# Design review: a minibinder against a Flavobacteriaceae PrcB C-terminal domain-containing protein

Target sequence: MRSFIQTKYIIYTWLWIGALTTLGCSNTENPNDTIVYDLISKGNLYGDGAEGITQQNMIITTQLSWNALVSQMNTVNNVSDEFENLPIDYTSSTVIAVFEEVKSNGGYELELEIYSNQEQIEIQIISTSPGGNATTVITQPYIIVTIPKTDLPIQFQ

Starting binder sequence: NSLSSEETEKLEALAHKAFLISVQIAQLIAQEAPDDEEITERTEEMLQIASKIYRRILEIIERRRRQ

Predicted starting complex, target first:
Amino acid sequence: MRSFIQTKYIIYTWLWIGALTTLGCSNTENPNDTIVYDLISKGNLYGDGAEGITQQNMIITTQLSWNALVSQMNTVNNVSDEFENLPIDYTSSTVIAVFEEVKSNGGYELELEIYSNQEQIEIQIISTSPGGNATTVITQPYIIVTIPKTDLPIQFQ
Amino acid sequence: NSLSSEETEKLEALAHKAFLISVQIAQLIAQEAPDDEEITERTEEMLQIASKIYRRILEIIERRRRQ
């Protein structure tokens, strides 16, 4: 015989305890911490998106995934030669790679602002368009960085 | 020669597509089975072979443009 009355009261008790802890955790006493990242590379891929990389945000935690991205970036552009053999320790670091849409001109620059709170890592992508006279060169802006490995979920803004 | 200009462009497109599929497979394996050493090693080998074939085809096409 199941006791639905006792289960219902236990659920209400947990809700009250959760509300008190949520109040304490959700106020200003838990400010976002800025995460300092290490830059691997940033720039523009030339050639009308010939690498076949769509606009996307990638979280890379394995050598296989990294090798796949580097191989893809190197199909038309030789932008990865300097970092292709970069030693990455996936036990302590995570790679973040951001690719924008293909642009009709060059000179776009990407930056990341990365914040940590007790619940998640927040990554804000900042795109700066070219100043002055932009050439009609089709490019794809990107930025690739490492951050310390985290158990927190990563959310792109 | 044995390949026309049209056949060369078709070969390049097919080799590129095969390479991109190998990249997609590698990313999926890295996501779904990161701890499986055997499939990871085989997938890395596949990726490298597809990349080398595609880059070699691009070199052949470039050399033919200079003739």
């Amino acid at each position: 015989m199941r006791s639905f009355i006792q289960t219902k009261y236990i659920i209400y008790t947990w809700l009250w305890i959760g509300a008190l802890t949520t109040l304490g955790c959700s106020n200003t006493e838990n400010p976002n911490d800025t995460i300092v990242y290490d830059l691997i590379s940033k720039g523009n891929l030339y050639g009308d998106g010939a690498e076949g990389i769509t606009q996307q945000n990638m979280i890379i935690t394995t050598q296989l995934s990294w090798n796949a991205l580097v191989s893809q970036m190197n199909t038309v552009n030789n932008v990865s030669d300097e970092f292709e053999n970069l030693p990455i320790d996936y036990t302590s670091s995570t790679v973040i790679a951001v690719f924008e849409e293909v642009k009709s001109n060059g000179g776009y620059e990407l930056e990341l602002e990365i914040y940590s709170n007790q619940e998640q890592i927040e990554i804000q992508i900042i795109s700066t368009s070219p100043g002055g006279n932009a050439t009609t060169v089709i490019t794809q802006p990107y930025i690739i960085v490492t951050i310390p490995k985290t158990d927190l979920p990563i959310q792109f803004q | 020669n044995s390949l026309s200009s049209e056949e060369t462009e078709k070969l390049e497109a097919l080799a590129h597509k095969a390479f991109l599929i190998s990249v997609q497979i590698a990313q999926l394996i890295a996501q779904e089975a990161p701890d499986d050493e055997e499939i990871t090693e085989r997938t890395e080998e596949m990726l490298q072979i597809a990349s080398k074939i595609y880059r070699r085809i691009l070199e052949i096409i470039e050399r033919r443009r200079r003739q």

The site on this PrcB C-terminal domain-containing protein is a helical stretch from L64 to V76, with a neighboring loop around A50. The 67-residue binder meets it with two helices. The first contacts the target through positions 16 to 30, and the second through positions 40 to 55.

Every structure and binding change described here is a computer prediction, with none observed in an experiment. Each round applies its swaps to the best design so far and is judged against that design.

## Round 1: T to I at position 40, L to V at 47, R to L at 55

On the binder's second helix, T40 touches target L64, L47 lies against target N67, A68 and S71, and R55 hydrogen-bonds to the backbone of target N74. With these swaps, the binder's predicted hold on the target loosens sharply.

Binder I40 still meets target L64, but V47 only grazes target S71 and L55 has no lasting contact. Binder Q27 also leaves target A68. A shorter side chain at 47 and the missing hydrogen-bond donor at 55 are both plausible costs.

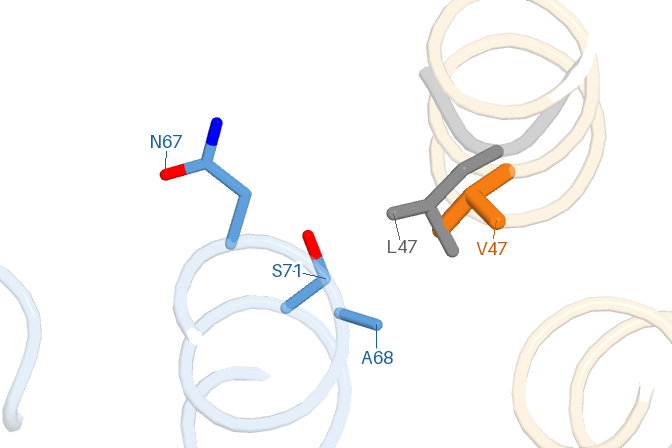
L to V at position 47 beside target N67, A68 and S71, with the old side chain gray, the new one orange and target residues blue. Only one of the repeated predictions is pictured each time, with dashes for its possible hydrogen bonds; the discussion ignores those that don't recur across predictions.

## Round 2: L to E at position 20, Q to E at 27, Y to R at 54

Binder L20 rests on target G52 and Q72, and binder Y54 on target T75. Binder Q27 touches target A68 and hydrogen-bonds to S65, including its backbone. Once these swaps are in the sequence, predicted affinity is much lower.

The variant cannot be placed reliably on the target. Three new charges at the interface may be costly to bury, and glutamate lacks glutamine's donor group.

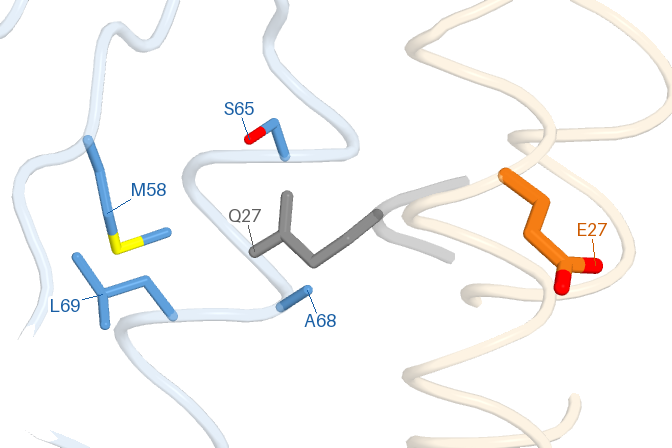
Q to E at position 27, overlaid on the earlier pose, with target M58, S65, A68 and L69.

## Round 3: E to M at position 44, R to F at 55

Binder E44 touches target L64 and N67 and hydrogen-bonds to the latter, while binder R55 bonds to the target's N74 backbone. The swaps likely make a looser binder than the best design so far.

Binder M44 lies against target Q63 and L64, and F55 finds no stable partner. Both hydrogen bonds are gone, and the new nonpolar contact apparently does not repay them.

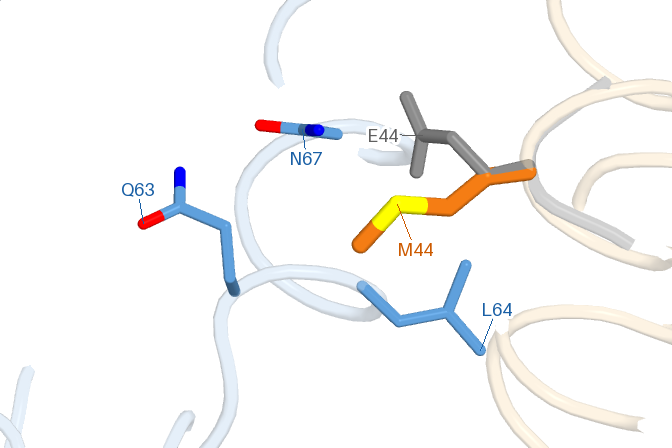
E to M at position 44, with target Q63, L64 and N67.

## Round 4: A to S at position 26, R to Q at 55

Binder A26, on the first helix, sits against target L64, and binder R55 supplies the bond to target N74. Here the swaps lower predicted binding steeply.

No dependable complex emerges. A hydroxyl may suit the leucine neighbor poorly, or glutamine may miss the backbone that arginine reaches.

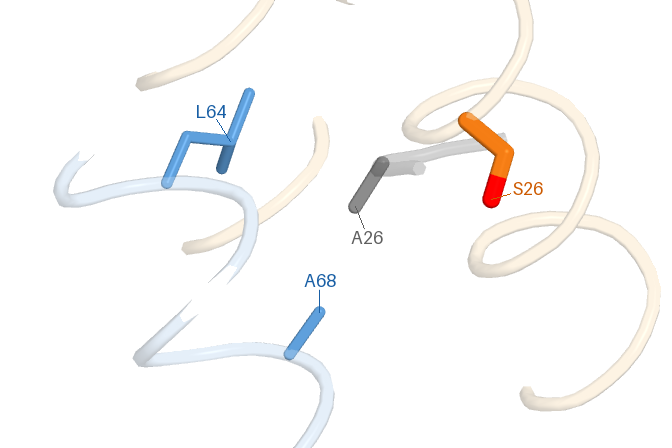
A to S at position 26, overlaid on the earlier pose, with target L64 and A68.

## Round 5: H to V at position 16, L to Q at 20

Binder H16 hydrogen-bonds to the backbone of target A50, and binder L20 covers target G52 and Q72. For binding to the target, the pair is predicted to be strongly detrimental.

Binder V16 merely brushes target A50 and T75. Binder Q20 trades its packing for hydrogen bonds to the backbone of target A50 and E51. Such bonds compete with water, so they may be worth less than the contacts given up.

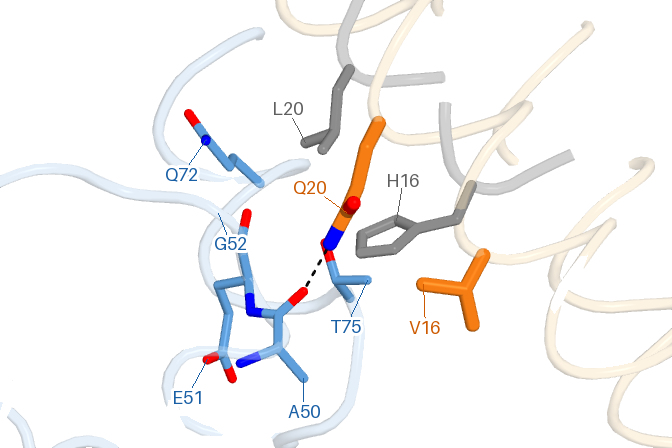
L to Q at position 20 and H to V at 16, with target A50, E51, G52, Q72 and T75.

## Round 6: L to F at position 20, E to G at 44

Binder L20 contacts target G52 and Q72, and binder E44 spans target L64 and N67. With these swaps, the modelled hold on the target loosens.

Though larger, binder F20 only skims the same partners. Binder G44 loses the bond to target N67 and hardly reaches L64. Glycine may also destabilize the helix.

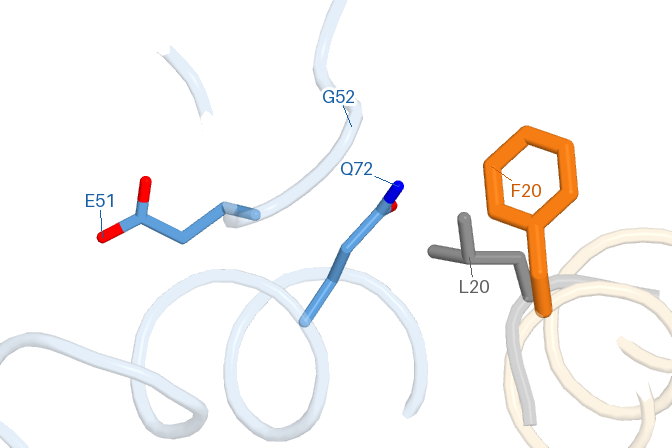
L to F at position 20, with target E51, G52 and Q72.

## Round 7: V to I at position 23, Q to F at 27

Binder V23 touches target Q72, and one turn along, binder Q27 bonds to target S65. Once both swaps are in, affinity is expected to be lower.

Binder I23 adds target S71, and F27 spreads over target M58, S65, A68 and L69. However, the hydrogen bonds to target S65 disappear, and binder F19 and L20 leave target Q72. The added bulk may be shifting the first helix.

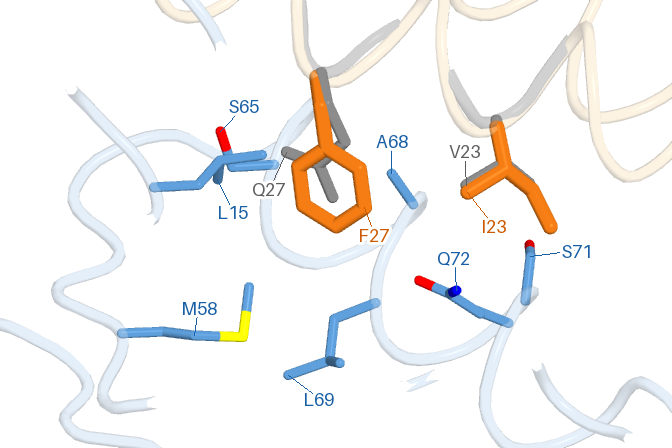
Q to F at position 27 and V to I at 23, with the old binder overlaid on the new pose near target M58, S65, A68, L69, S71 and Q72.

## Round 8: I to L at position 39, T to V at 40, L to M at 47

Binder I39 has no lasting target contact, T40 touches target L64, and L47 meets target N67, A68 and S71. These swaps likely make a tighter binder than the best design so far, and all three are carried forward.

Binder L39 stays clear of the target, V40 keeps target L64, and M47 lies on target N67 and A68. Binder Q48 gains a hydrogen bond to target S71. Valine offers the leucine a methyl in place of a hydroxyl, and flexible methionine may fit the helix surface better, but no swap can be credited alone.

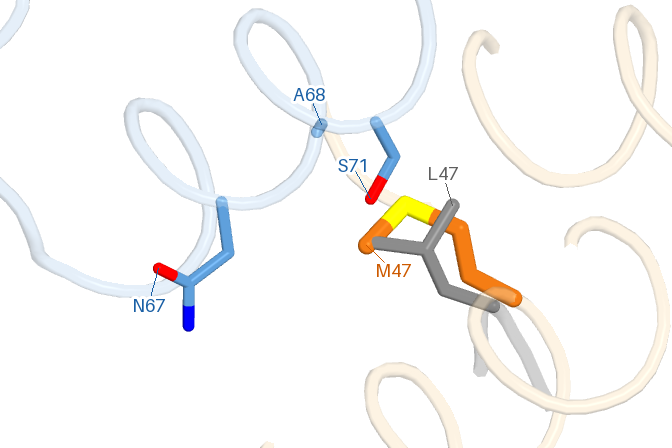
L to M at position 47, with target N67, A68 and S71.

## Round 9: F to Y at position 19, V to I at 23, E to T at 44

Binder F19 covers target S71, Q72 and T75, V23 now just grazes target A68 and Q72, and E44 bonds to target N67. Here the swaps greatly lower computed binding.

The binder's placement becomes uncertain. The first helix may be crowded by its larger residues, or threonine may be too short to reach target N67.

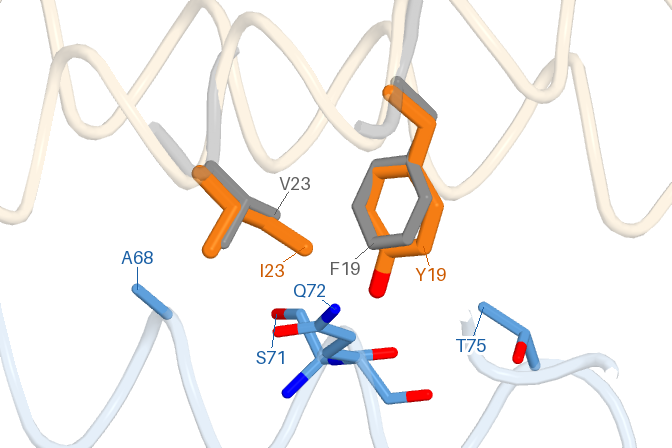
F to Y at position 19 and V to I at 23, overlaid on the earlier pose, with target A68, S71, Q72 and T75.

## Round 10: Q to F at position 27, Q to L at 48

Binder Q27 and Q48 hydrogen-bond to target S65 and S71, respectively. For binding, replacing them is predicted to be detrimental.

Binder F27 again reaches target M58 and L69, while L48 scarcely meets target S71. Binder M47 picks up that serine, but T43 loses target L64. Neither new side chain can bond to a serine, which may outweigh the added packing.

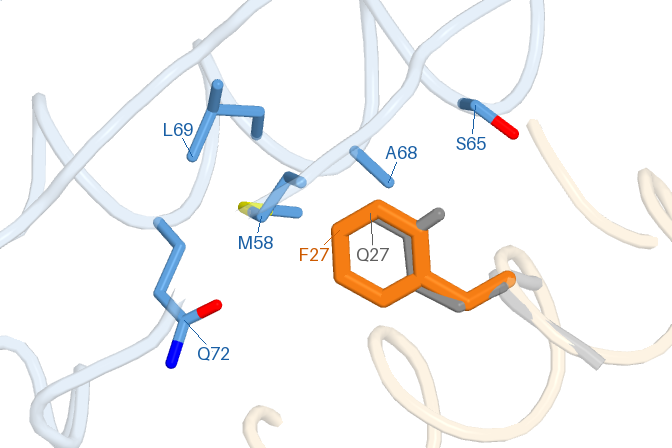
Q to F at position 27, with target M58, S65, A68, L69 and Q72.

## Round 11: V to S at position 23, M to L at 47

Binder V23 lightly touches target A68 and Q72, and binder M47 rests on target N67 and A68. With these swaps, the predicted hold loosens greatly.

No reliable binding arrangement is found. The starting design docks with leucine at 47, so suspicion falls on the small, polar serine, though it is not tested alone.

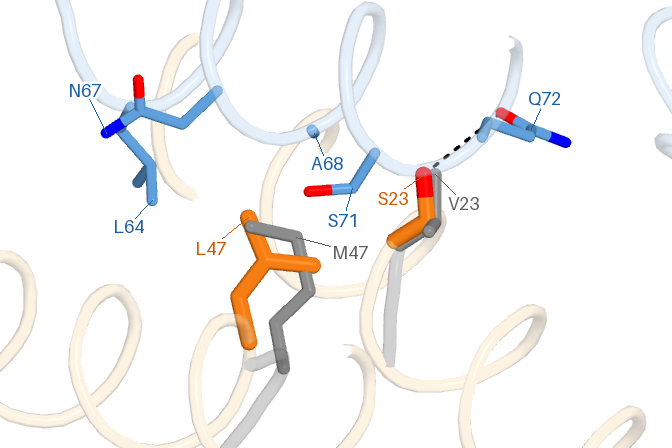
M to L at position 47 and V to S at 23, with target L64, N67, A68, S71 and Q72.

## Round 12: H to V at position 16, A to F at 26, L to Q at 58

Binder H16 bonds to the target's A50 backbone, A26 sits against target L64, and L58 brushes target T75. Once these swaps are made, expected affinity is far lower.

The complex is too uncertain to show contacts. A ring may not fit where alanine does, and valine at 16 again removes a hydrogen-bonding group.

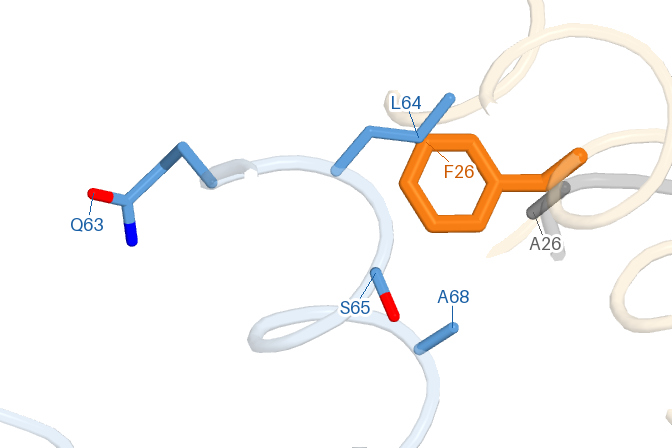
A to F at position 26, overlaid on the earlier pose, with target Q63, L64, S65 and A68.

## Round 13: F to T at position 19, R to H at 55

Binder F19 lies across target S71, Q72 and T75, and binder R55 bonds to the backbone of target N74. The pair likely makes a tighter binder than the best design so far, and both swaps are kept.

Binder T19 touches only target T75, and H55 preserves the backbone bond. Binder H16 leaves target A50 to touch and hydrogen-bond to T75, while binder L20 moves from target G52 to E51. Binder Q48 loses its bond to target S71. Removing the ring may let the first helix reseat, though histidine at 55 could contribute too.

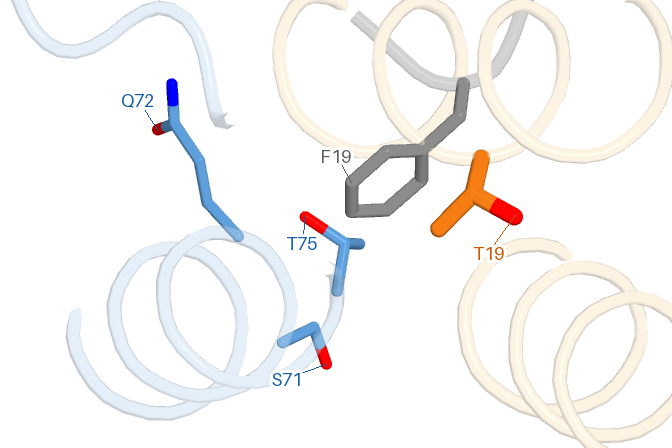
F to T at position 19, with target S71, Q72 and T75.

## Round 14: T to L at position 19, Q to F at 27, E to D at 44

Binder T19 touches target T75, Q27 bonds to target S65, and E44 bonds to target N67. Here the swaps lower predicted binding.

Binder L19 keeps its partner, and F27 again exchanges hydrogen bonds for broader packing. Binder D44 still bonds to target N67 but no longer nestles against it. Binder H16 loses its bond to target T75 and L20 leaves target E51, suggesting that the new seating is disturbed.

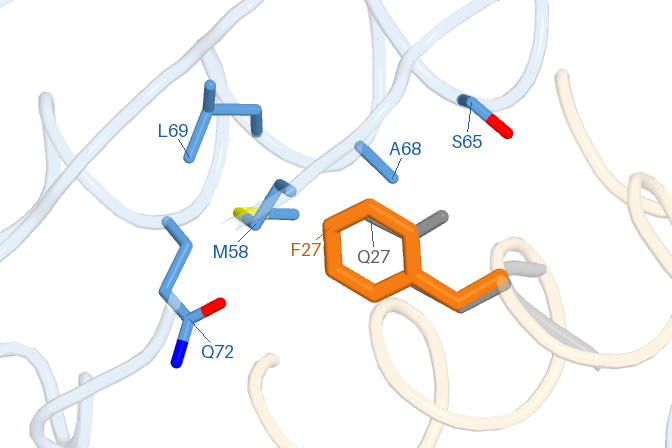
Q to F at position 27, with the old binder overlaid on the new pose near target M58, S65, A68, L69 and Q72.

## Round 15: V to I at position 23, Q to F at 27, E to D at 44

Binder V23 now sits firmly on target A68, S71 and Q72, while binder Q27 and E44 bond to target S65 and N67. For binding, this combination is computed to be detrimental.

Binder I23 keeps valine's partners, and F27 and D44 behave as in round 14. Both H16 and T19 of the binder lose target T75, perhaps because added bulk lifts that end of the helix.

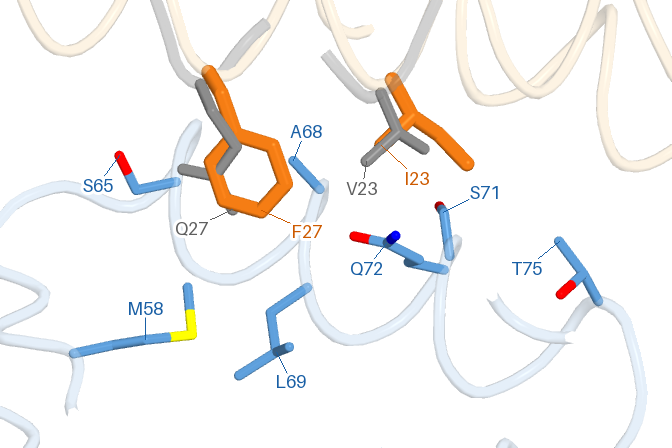
Q to F at position 27 and V to I at 23, with target M58, S65, A68, L69, S71, Q72 and T75.

## Round 16: H to L at position 16, A to R at 30

Binder H16 bonds to target T75, and binder A30 is tucked against target L64 and S65. With these swaps, the modelled hold loosens sharply.

The variant has no trustworthy placement. Leucine cannot make histidine's bond, and arginine may be too large for alanine's space.

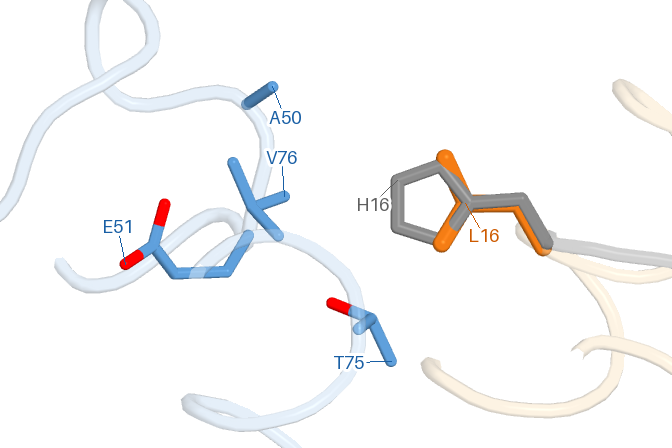
H to L at position 16, overlaid on the earlier pose, with target A50, E51, T75 and V76.

## Round 17: V to I at position 23, Q to N at 31, E to D at 44

Binder V23 meets target A68, S71 and Q72, Q31 has no lasting partner, and E44 spans target L64 and N67. Once these swaps are in, predicted affinity is much lower.

Binder I23 and D44 act as in round 15, and N31 stays off the target. Binder H16 and T19 again lose target T75, so that loss does not require phenylalanine at 27. The contacts do not explain why this drop is larger.

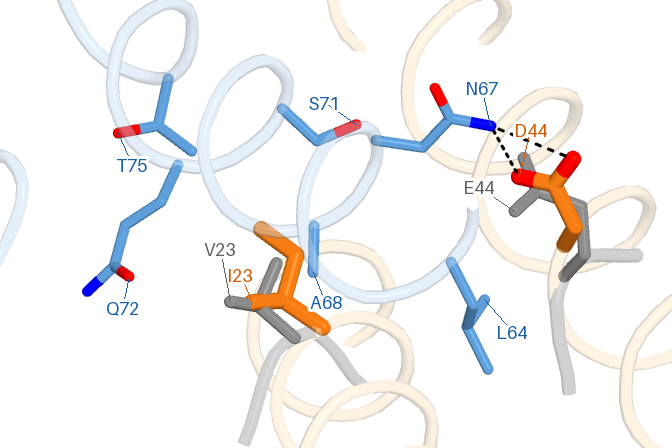
V to I at position 23 and E to D at 44, with target L64, N67, A68, S71, Q72 and T75.

## Round 18: V to Q at position 40, M to S at 47, Y to E at 54

Binder V40 touches target L64, and M47 covers target N67, A68 and S71. Binder Y54 leans on target T75 and now bonds to its backbone. These swaps likely make a far looser binder than the best design so far.

No convincing complex forms, plausibly because nonpolar surface is stripped from the whole contact face of the second helix.

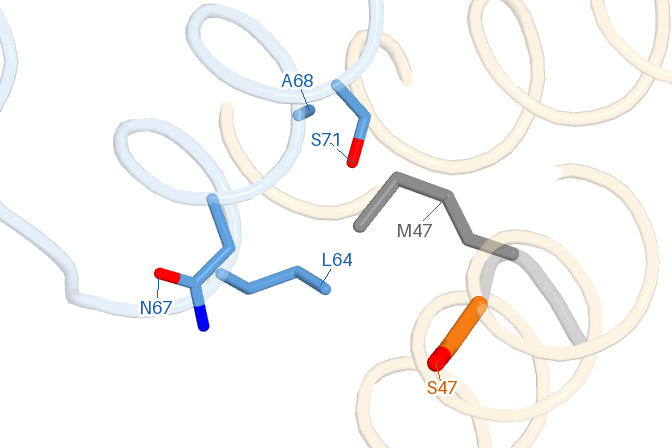
M to S at position 47, overlaid on the earlier pose, with target L64, N67, A68 and S71.

## Round 19: T to V at position 43, Q to H at 48

Binder T43 touches target L64, and binder Q48 grazes target N67 and S71. Here the swaps lower expected binding.

Binder V43 keeps its contact, H48 has no stable partner, and M47 loses target S71. These modest changes explain the result only in part, but they caution against assuming that valine always suits target L64 better than threonine.

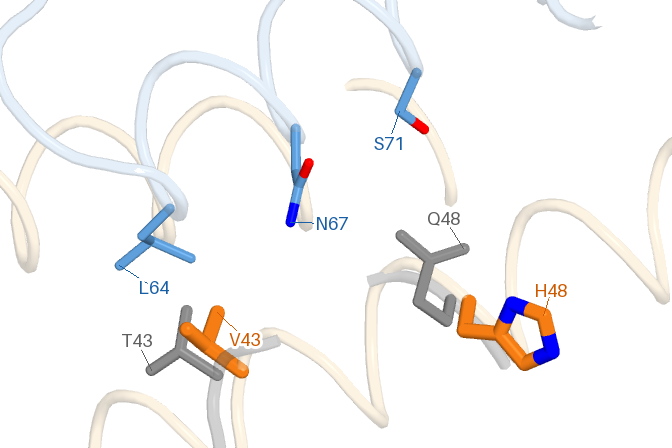
T to V at position 43 and Q to H at 48, with target L64, N67 and S71.

## The final design

The best design overall comes from round 13. It carries F to T at position 19, I to L at 39, T to V at 40, L to M at 47 and R to H at 55. It is predicted to bind better than the start, with a confidently modelled interface.

Final binder sequence: NSLSSEETEKLEALAHKATLISVQIAQLIAQEAPDDEELVERTEEMMQIASKIYHRILEIIERRRRQ

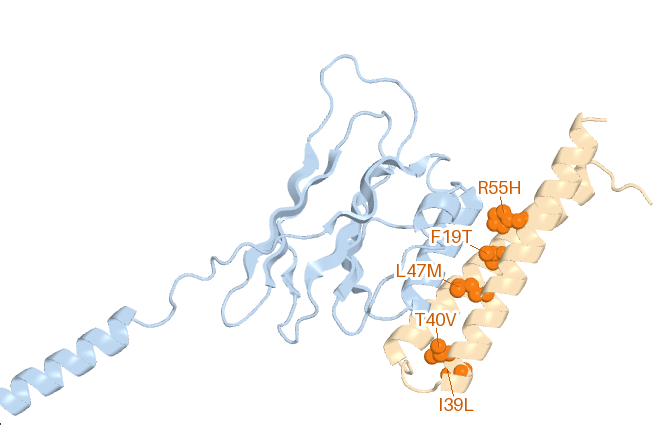
The final complex, with the target pale blue, the binder pale orange and side chains that differ from the start as orange spheres.

## What this target wants from a binder

Since every round combines swaps, these preferences are inferences. Around target L64, the predictions favor a compact, mostly nonpolar cluster of binder A26, I29, A30, V40 and T43. Along the middle of the target helix, they favor valine at 23 and a long, flexible methionine at 47 over target A68 and S71.

They also favor specific hydrogen bonds, from binder Q27 to target S65, from E44 to target N67, and from H55 to the backbone of target N74. Target T75 is best served by binder H16, a small T19 and an aromatic Y54, with binder L20 resting on target E51 nearby.

The predictions disfavor designs that enlarge positions 23, 26 or 30, put phenylalanine at 27, shorten 44 or 47, or remove hydrogen-bonding ability at 16 or 55. They also disfavor polar or charged replacements for binder L20, V23 and V40, and charged ones for Y54. A swap that gains contacts locally can still come with a predicted loss, so check that the bonds to target S65, N67, N74 and T75 survive.